Student: The target is a membrane protein from Marinomonas ushuaiensis, possibly just one domain: MEVKRFDSAEPYDAKGHFNMSAMRLQGKGVTNLEDYWVGFSTFLPGGGADKASAPTGKVYVVLKGEMTVTSSDGEVILGQYDSCYLPPNTERSIENKTNNPVQMLVISPN

The starting binder is an antibody Fv: VH: QVQLQQSGAELVKPGASVKLSCTPSGFTYTNLFVQWVKQRPEQGLEWIGRIVPKYGNTKYDPKFQGKATITADTSSNTAYLQLSSLTSEDTAVYYCASAEPGDDSDYYFEYWGQGTTVTVSS VL: DIEMTQSPSSLGVSVGEKVTMSCKSSQNSSRFFGAGLFLAWYQQKPGQSPKLLIYWISKRASGVPDRFTGTGSGTDFTLTISSVKAEDLAVYYCQQGGRGSTTFGAGTKLELK

In silico complex, binder last:
Amino acid sequence: MEVKRFDSAEPYDAKGHFNMSAMRLQGKGVTNLEDYWVGFSTFLPGGGADKASAPTGKVYVVLKGEMTVTSSDGEVILGQYDSCYLPPNTERSIENKTNNPVQMLVISPN
Amino acid sequence: QVQLQQSGAELVKPGASVKLSCTPSGFTYTNLFVQWVKQRPEQGLEWIGRIVPKYGNTKYDPKFQGKATITADTSSNTAYLQLSSLTSEDTAVYYCASAEPGDDSDYYFEYWGQGTTVTVSS
Amino acid sequence: DIEMTQSPSSLGVSVGEKVTMSCKSSQNSSRFFGAGLFLAWYQQKPGQSPKLLIYWISKRASGVPDRFTGTGSGTDFTLTISSVKAEDLAVYYCQQGGRGSTTFGAGTKLELK
């Protein structure tokens, strides 16, 4: 059993993201979890990620606030406890278009 | 500028051990992977393993388990590669490599050290 | 583990020619979320450390000239040099990553005729 305490997680700026802070909770060398990783992201008002794609799929789970996700499939607003799956190689952008912080889990294969 | 500075060349006898070092500098973030790669003379590249110096978490290619031990100094992010029970097959250049941490950027070797030549002489 | 097969092992070219080299993986990545391979290409000149050319199959690393192009999907990947220069004479390696493993191909040596 490998525990990562939230208060010990170190924030970093994720490449291609803005006005946000990311933390790794599991995997990616923080723990020995190899098949996927779990991130915790906080987005200030106007924060988000530029239009980009990745070779891995992503699951977003909104824990607080509202996050706008835009892809080739259209635009969706995710509220508290809403989630979405973005398949591999999906071009997407995300933005907190509200005046409140957004907290969101990011789950992805390695 | 971003650098990975490796320790100097080693000439060692069969059966001995050696410990190589790799010190990152100029990186924006401190939670980086340090990877180790072996290249025998006129041969290809072989991944040995990696460490996250900040957390001490390691991963090895099964082929190098028992041969290689990867450690780190958390304060400097210096990574070490120890090779045990040296044979002529361990004669190689050993590179360290790394990248800036990211969601999907950790799996390629953006920056490389200059390499450390280990010669095992019988 | 995933094996990476590069072909040809060596290739003779003239300056200005278009060059294509192949990298094939022994398996697709099969995971939750349907992830593909993290594929990269490296250039290594004699006496030098490898240099990253291409990552994520097709993205050029910083400072890499436009003549270098990566393509591919599934298990089949290609590095193309649109017009070879003398400075491109090197060994080229493909590399897969992800799922906690890393594998290099055996390399393709690019030589002048």

Where do they meet?

Tutor: Mostly on target loops. VH faces target Glu10, Arg24, Lys28 and Glu34, while VL lies against target Pro55 and Asn110. Numbering is sequential along each chain. All structures and binding outcomes here are computed, not measured.

Student: Would you expect VH Gly102 to Gln with VH Tyr107 to Trp to help engagement?

Tutor: No, predicted engagement seems unaffected. Hydrogen bonds from the Gly102 backbone to target Arg24 and from Tyr107 to target Asn110 disappear, and Gln only grazes target Lys15. New packing elsewhere, including VH Asp104 on target Pro55, may compensate. The parent sequence stays.

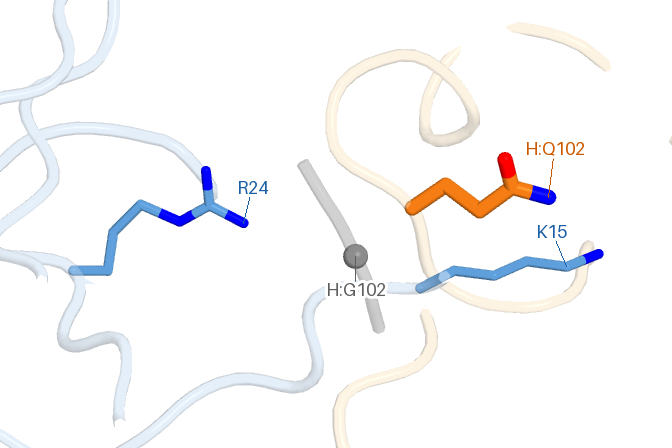
VH Gly102 to Gln near target Lys15 and Arg24, with the old side chain gray, the new orange and target residues blue. These views use one predicted model apiece and draw its polar contacts as dashes; only those that persist from model to model count as bonds in the text.

Student: Do VL Phe33 to Asn and VL Phe38 to Tyr render the binder less effective?

Tutor: No, it is predicted to be more effective, and this becomes the parent sequence. In CDR-L1, Asn gives up Phe33's packing on target Ile107, Ser108 and Pro109 and its backbone bond to target Tyr85. Tyr38 keeps target Pro55 and Thr56 but loses Asn110. These contacts don't explain the gain.

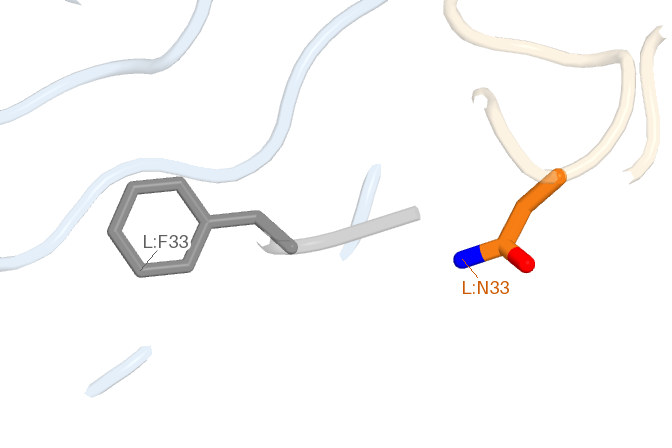
VL Phe33 to Asn, with the old binder laid onto the new pose and no target residue close enough to draw.

Student: What's the verdict on VH Gly102 to Leu with VH Asp104 to Gln?

Tutor: Unfavorable: much weaker predicted binding, without a reliable pose. In the parent's CDR-H3, the Gly102 backbone hydrogen-bonds to target Arg24 and Lys28, while Asp104 bonds to target Thr56 and salt-bridges Lys58. Neutral Gln cannot form that bridge, and Leu may fit poorly.

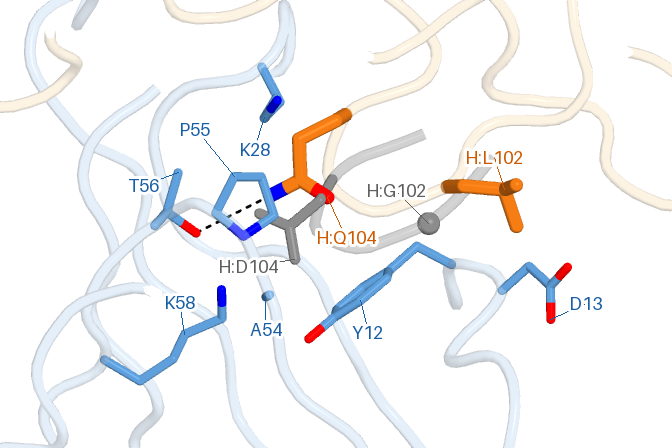
VH Asp104 to Gln and Gly102 to Leu, with target residues including Lys28, Thr56 and Lys58.

Student: Could VH Phe33 to Tyr with VH Asp103 to Pro cost some grip?

Tutor: Yes, the predicted grip loosens sharply, leaving the placement uncertain. Phe33 rests on target Lys28; Asp103 bonds to that lysine through its backbone and lies against target Trp37. Proline may distort the loop, though the added hydroxyl could also interfere.

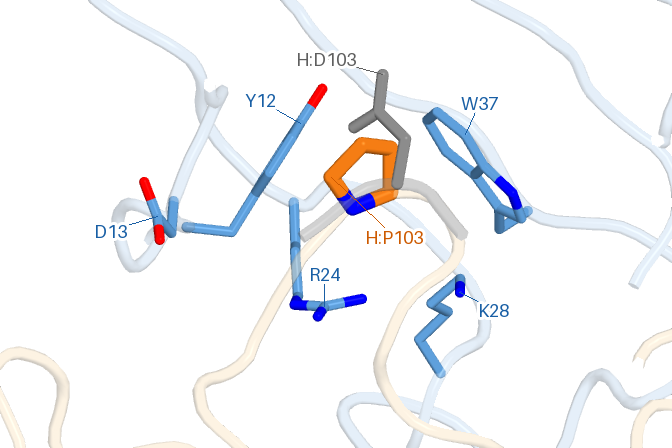
VH Asp103 to Pro, with target Arg24, Lys28 and Trp37 among the residues shown.

Student: After VH Lys59 to Asn and VH Tyr107 to Asp, does the binder attach better?

Tutor: No, it is predicted to attach less well, with no dependable pose. Asn cannot keep Lys59's salt bridge to target Glu34, and Asp lacks the ring that meets target Lys28 and Asn110. Since the Trp107 mutant held up without steady contact there, I suspect the bridge or the new charge.

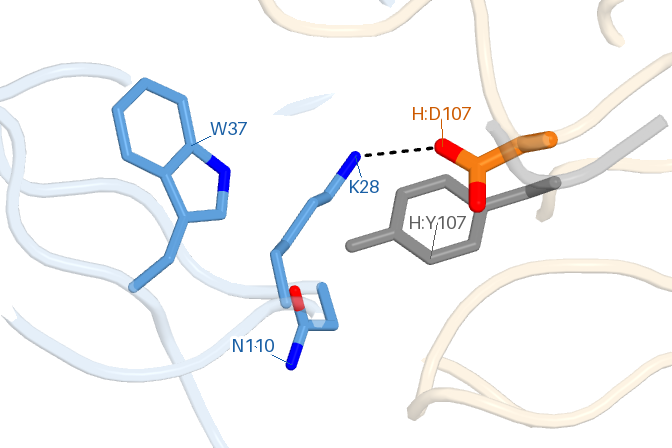
VH Tyr107 to Asp beside target Lys28, Trp37 and Asn110.

Student: Would you expect VH Tyr55 to Gln with VH Pro101 to Ile to help?

Tutor: No, modelling suggests they hinder engagement, and the pose is unresolved. Tyr55 covers target Val30, while Pro101 only brushes target Asp13. Losing aromatic packing or proline's rigidity could be responsible.

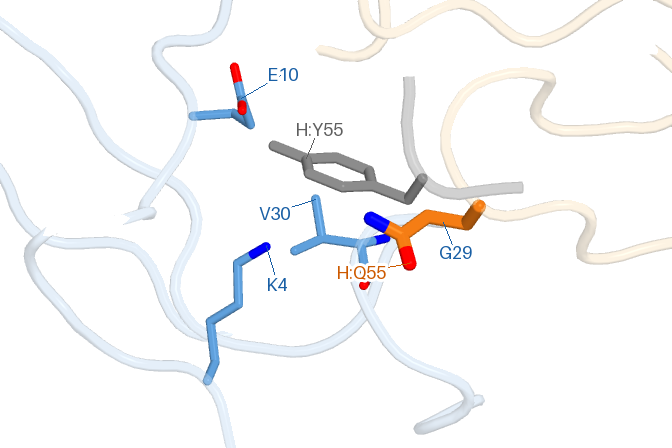
VH Tyr55 to Gln near target Lys4, Glu10, Gly29 and Val30.

Student: Do VH Gly102 to Val and VL Trp56 to Ile make it less effective?

Tutor: Yes, far less in the prediction, which settles on no pose. Branched Val might disturb Gly102's backbone bonds to target Arg24 and Lys28, although the Gln mutant was tolerated. Ile also removes a flat ring from target Pro55.

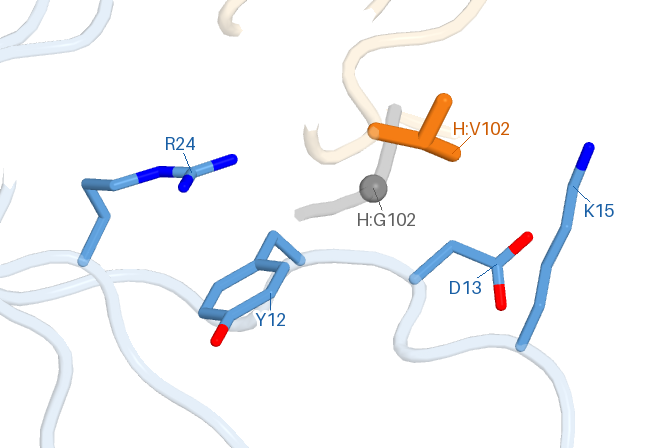
VH Gly102 to Val near target Tyr12, Asp13, Lys15 and Arg24.

Student: What's the verdict on VH Asp104 to Leu with VL Phe32 to Leu?

Tutor: Unfavorable: far weaker computed binding and no trustworthy pose. Phe32 hardly reaches target Asn110, so the likelier cause is losing Asp104's polar bonds to target Thr56 and Lys58. Both mutants lacking this acid fare badly, though neither isolates it.

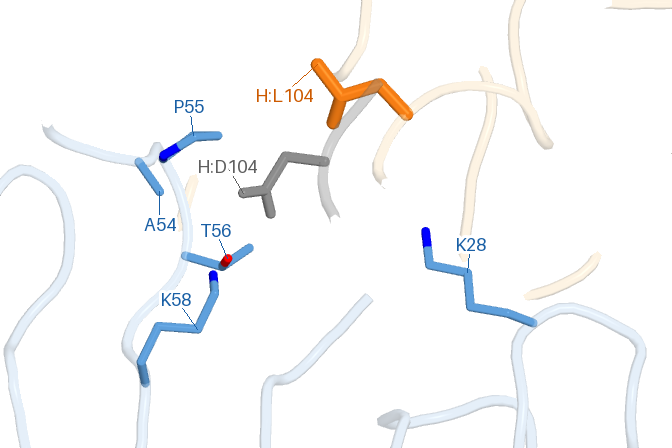
VH Asp104 to Leu, with target residues including Pro55, Thr56 and Lys58.

Student: Could VH Asn57 to Lys with VL Ser101 to Thr cost some grip?

Tutor: No, the modelled grip tightens, giving a new parent sequence. In CDR-H2, Asn57 hydrogen-bonded to target Asn32; the longer, positive Lys salt-bridges target Glu2 and lies along Gly29, Thr31 and Asn32. The VH Thr30 and Asn31 backbones also gain bonds to target Glu10. Neither Ser101 nor Thr makes steady contact, so Lys seems the likelier contributor.

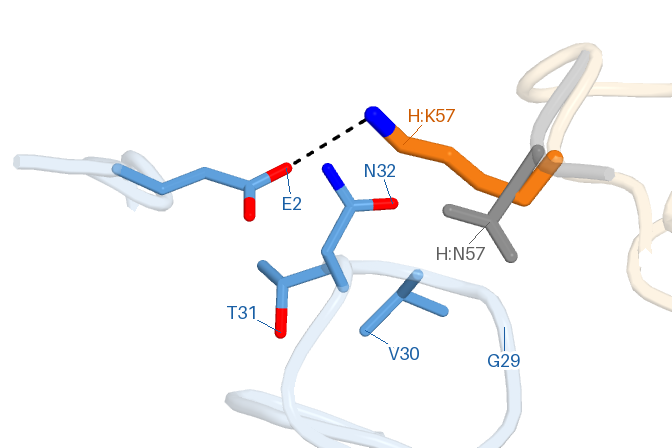
VH Asn57 to Lys with target Glu2 and Gly29 through Asn32.

Student: Does it attach better after VH Pro101 to Gly and VH Asp106 to Gln?

Tutor: No, predicted attachment is much poorer, and the pose is unclear. In this parent, Pro101 sits on target Tyr12 and shares a backbone bond with target Lys15, while Asp106 salt-bridges target Arg24 and Lys28. Gly probably loosens the loop, and Gln removes a well-placed charge.

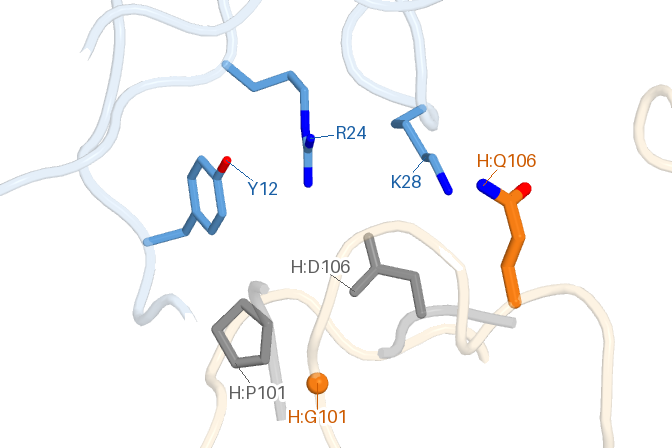
VH Pro101 to Gly and Asp106 to Gln near target Tyr12, Arg24 and Lys28.

Student: Would you expect VH Tyr29 to Trp with VL Trp56 to Phe to help?

Tutor: No, computed engagement is about the same, so the parent stays. Trp29 loses Tyr's packing on target Glu10 and Tyr12, but Phe settles onto target Pro55, which Trp56 only skims in this parent. Those changes may offset each other.

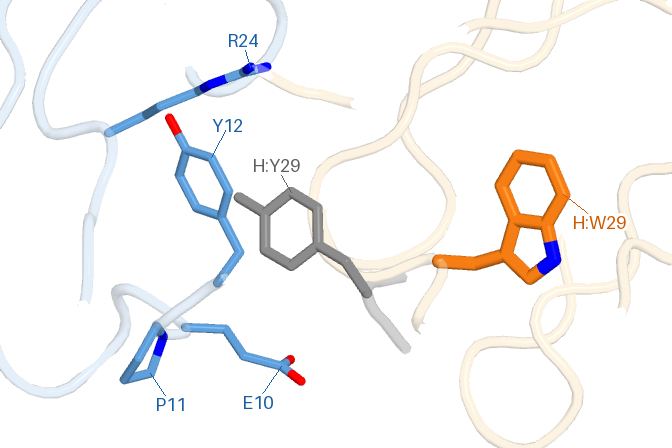
VH Tyr29 to Trp near target Glu10, Pro11, Tyr12 and Arg24.

Student: Do VH Glu100 to Asp and VL Arg99 to Gly make it less effective?

Tutor: No, the prediction is more effective binding, and both carry forward. Neither acid contacts the target steadily, and Gly, like Arg, merely grazes target Asn110. The benefit may be indirect: VH Lys57 gains a hydrogen bond to target Asn32, and VL Tyr38 regains target Asn110.

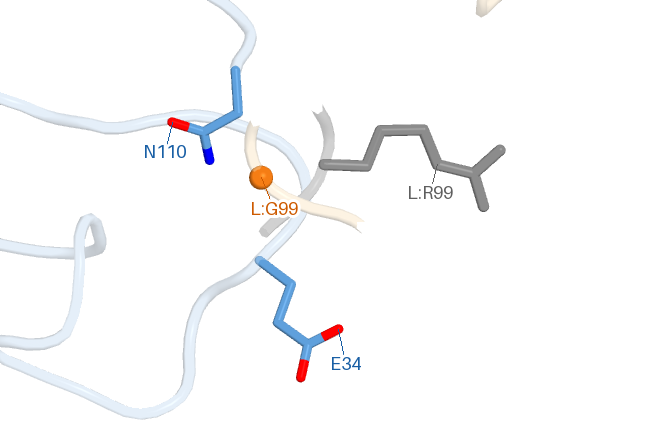
VL Arg99 to Gly near target Glu34 and Asn110.

Student: What's the verdict on VH Asn31 to Gly with VH Ser105 to Asp?

Tutor: Favorable: stronger predicted binding, making this the parent sequence. Asp presses against target Lys15, which Ser scarcely reached, and their opposite charges plausibly help. Position 31 stays marginal near target Glu10, and VH Lys57 loses its bond to target Asn32.

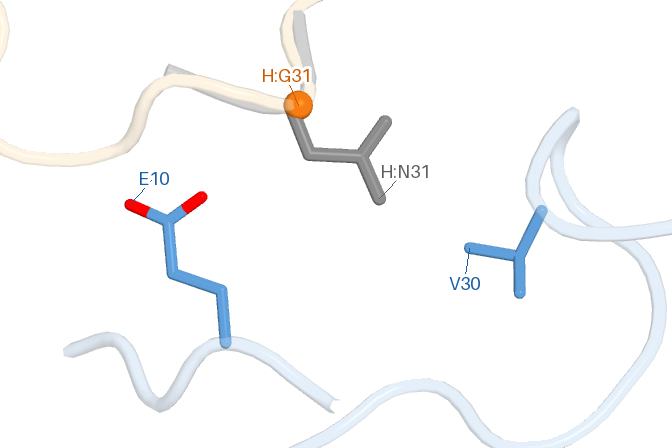
VH Asn31 to Gly near target Glu10 and Val30.

Student: Could VH Tyr108 to Leu with VL Leu37 to Arg cost some grip?

Tutor: Yes, the predicted grip loosens greatly. Leu loses Tyr108's hydrogen bond to target Lys15, while Arg leans on target Pro55, which Leu37 only brushed. The pose shifts, pulling VH Tyr29 and Thr30 off target Glu10. New contacts, including VH Asp103 with target Lys58, apparently cannot compensate.

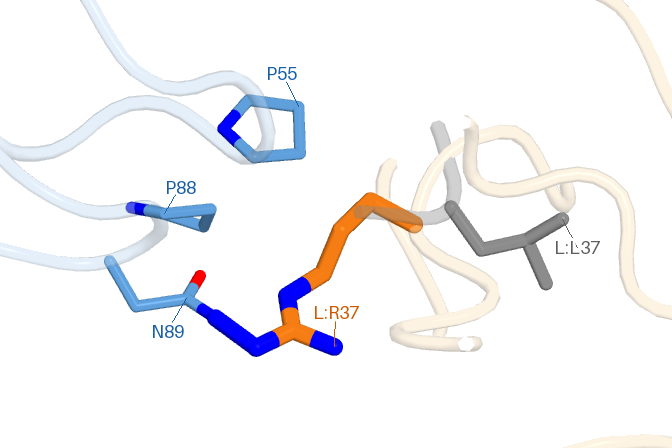
VL Leu37 to Arg near target Pro55, Pro88 and Asn89.

Student: Which design is best overall?

Tutor: The one carrying VH Gly31, Lys57, Asp100 and Asp105 with VL Asn33, Tyr38, Gly99 and Thr101. It has a confident modelled interface and is predicted to bind far better than the start: VH: QVQLQQSGAELVKPGASVKLSCTPSGFTYTGLFVQWVKQRPEQGLEWIGRIVPKYGKTKYDPKFQGKATITADTSSNTAYLQLSSLTSEDTAVYYCASADPGDDDDYYFEYWGQGTTVTVSS VL: DIEMTQSPSSLGVSVGEKVTMSCKSSQNSSRFNGAGLYLAWYQQKPGQSPKLLIYWISKRASGVPDRFTGTGSGTDFTLTISSVKAEDLAVYYCQQGGGGTTTFGAGTKLELK

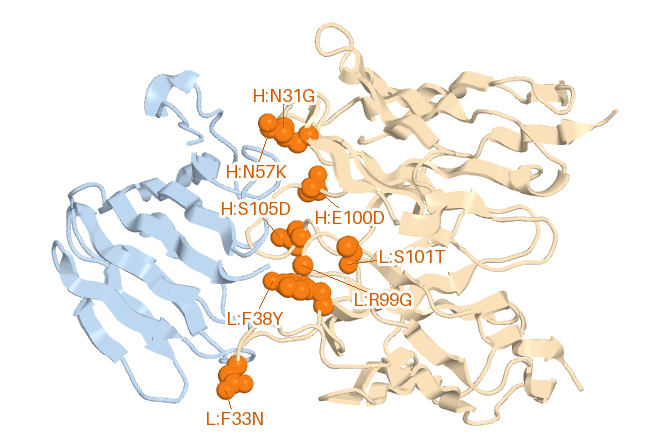
The final complex, target pale blue and binder pale orange, with side chains that differ from the start as orange spheres.

Student: What does this target want from a binder?

Tutor: The predictions favor matched charges, although paired substitutions leave individual credit uncertain. CDR-H3 should be acidic: VH Asp104 for target Lys58, VH Asp106 for target Arg24 and Lys28, and VH Asp105 and Glu110 for target Lys15. CDR-H2 should be basic, with VH Lys54, Lys57 and Lys59 meeting target Glu10, Glu2 and Glu34 respectively.

They also favor aromatics at VL 38 and 56 against target Pro55, VH Tyr55 on target Val30, VH Tyr108 bonding to target Lys15, and VH Pro101 on target Tyr12. They argue against neutralizing VH Lys59, Asp104 or Asp106, placing Leu or Val at VH 102, or putting proline at VH 103.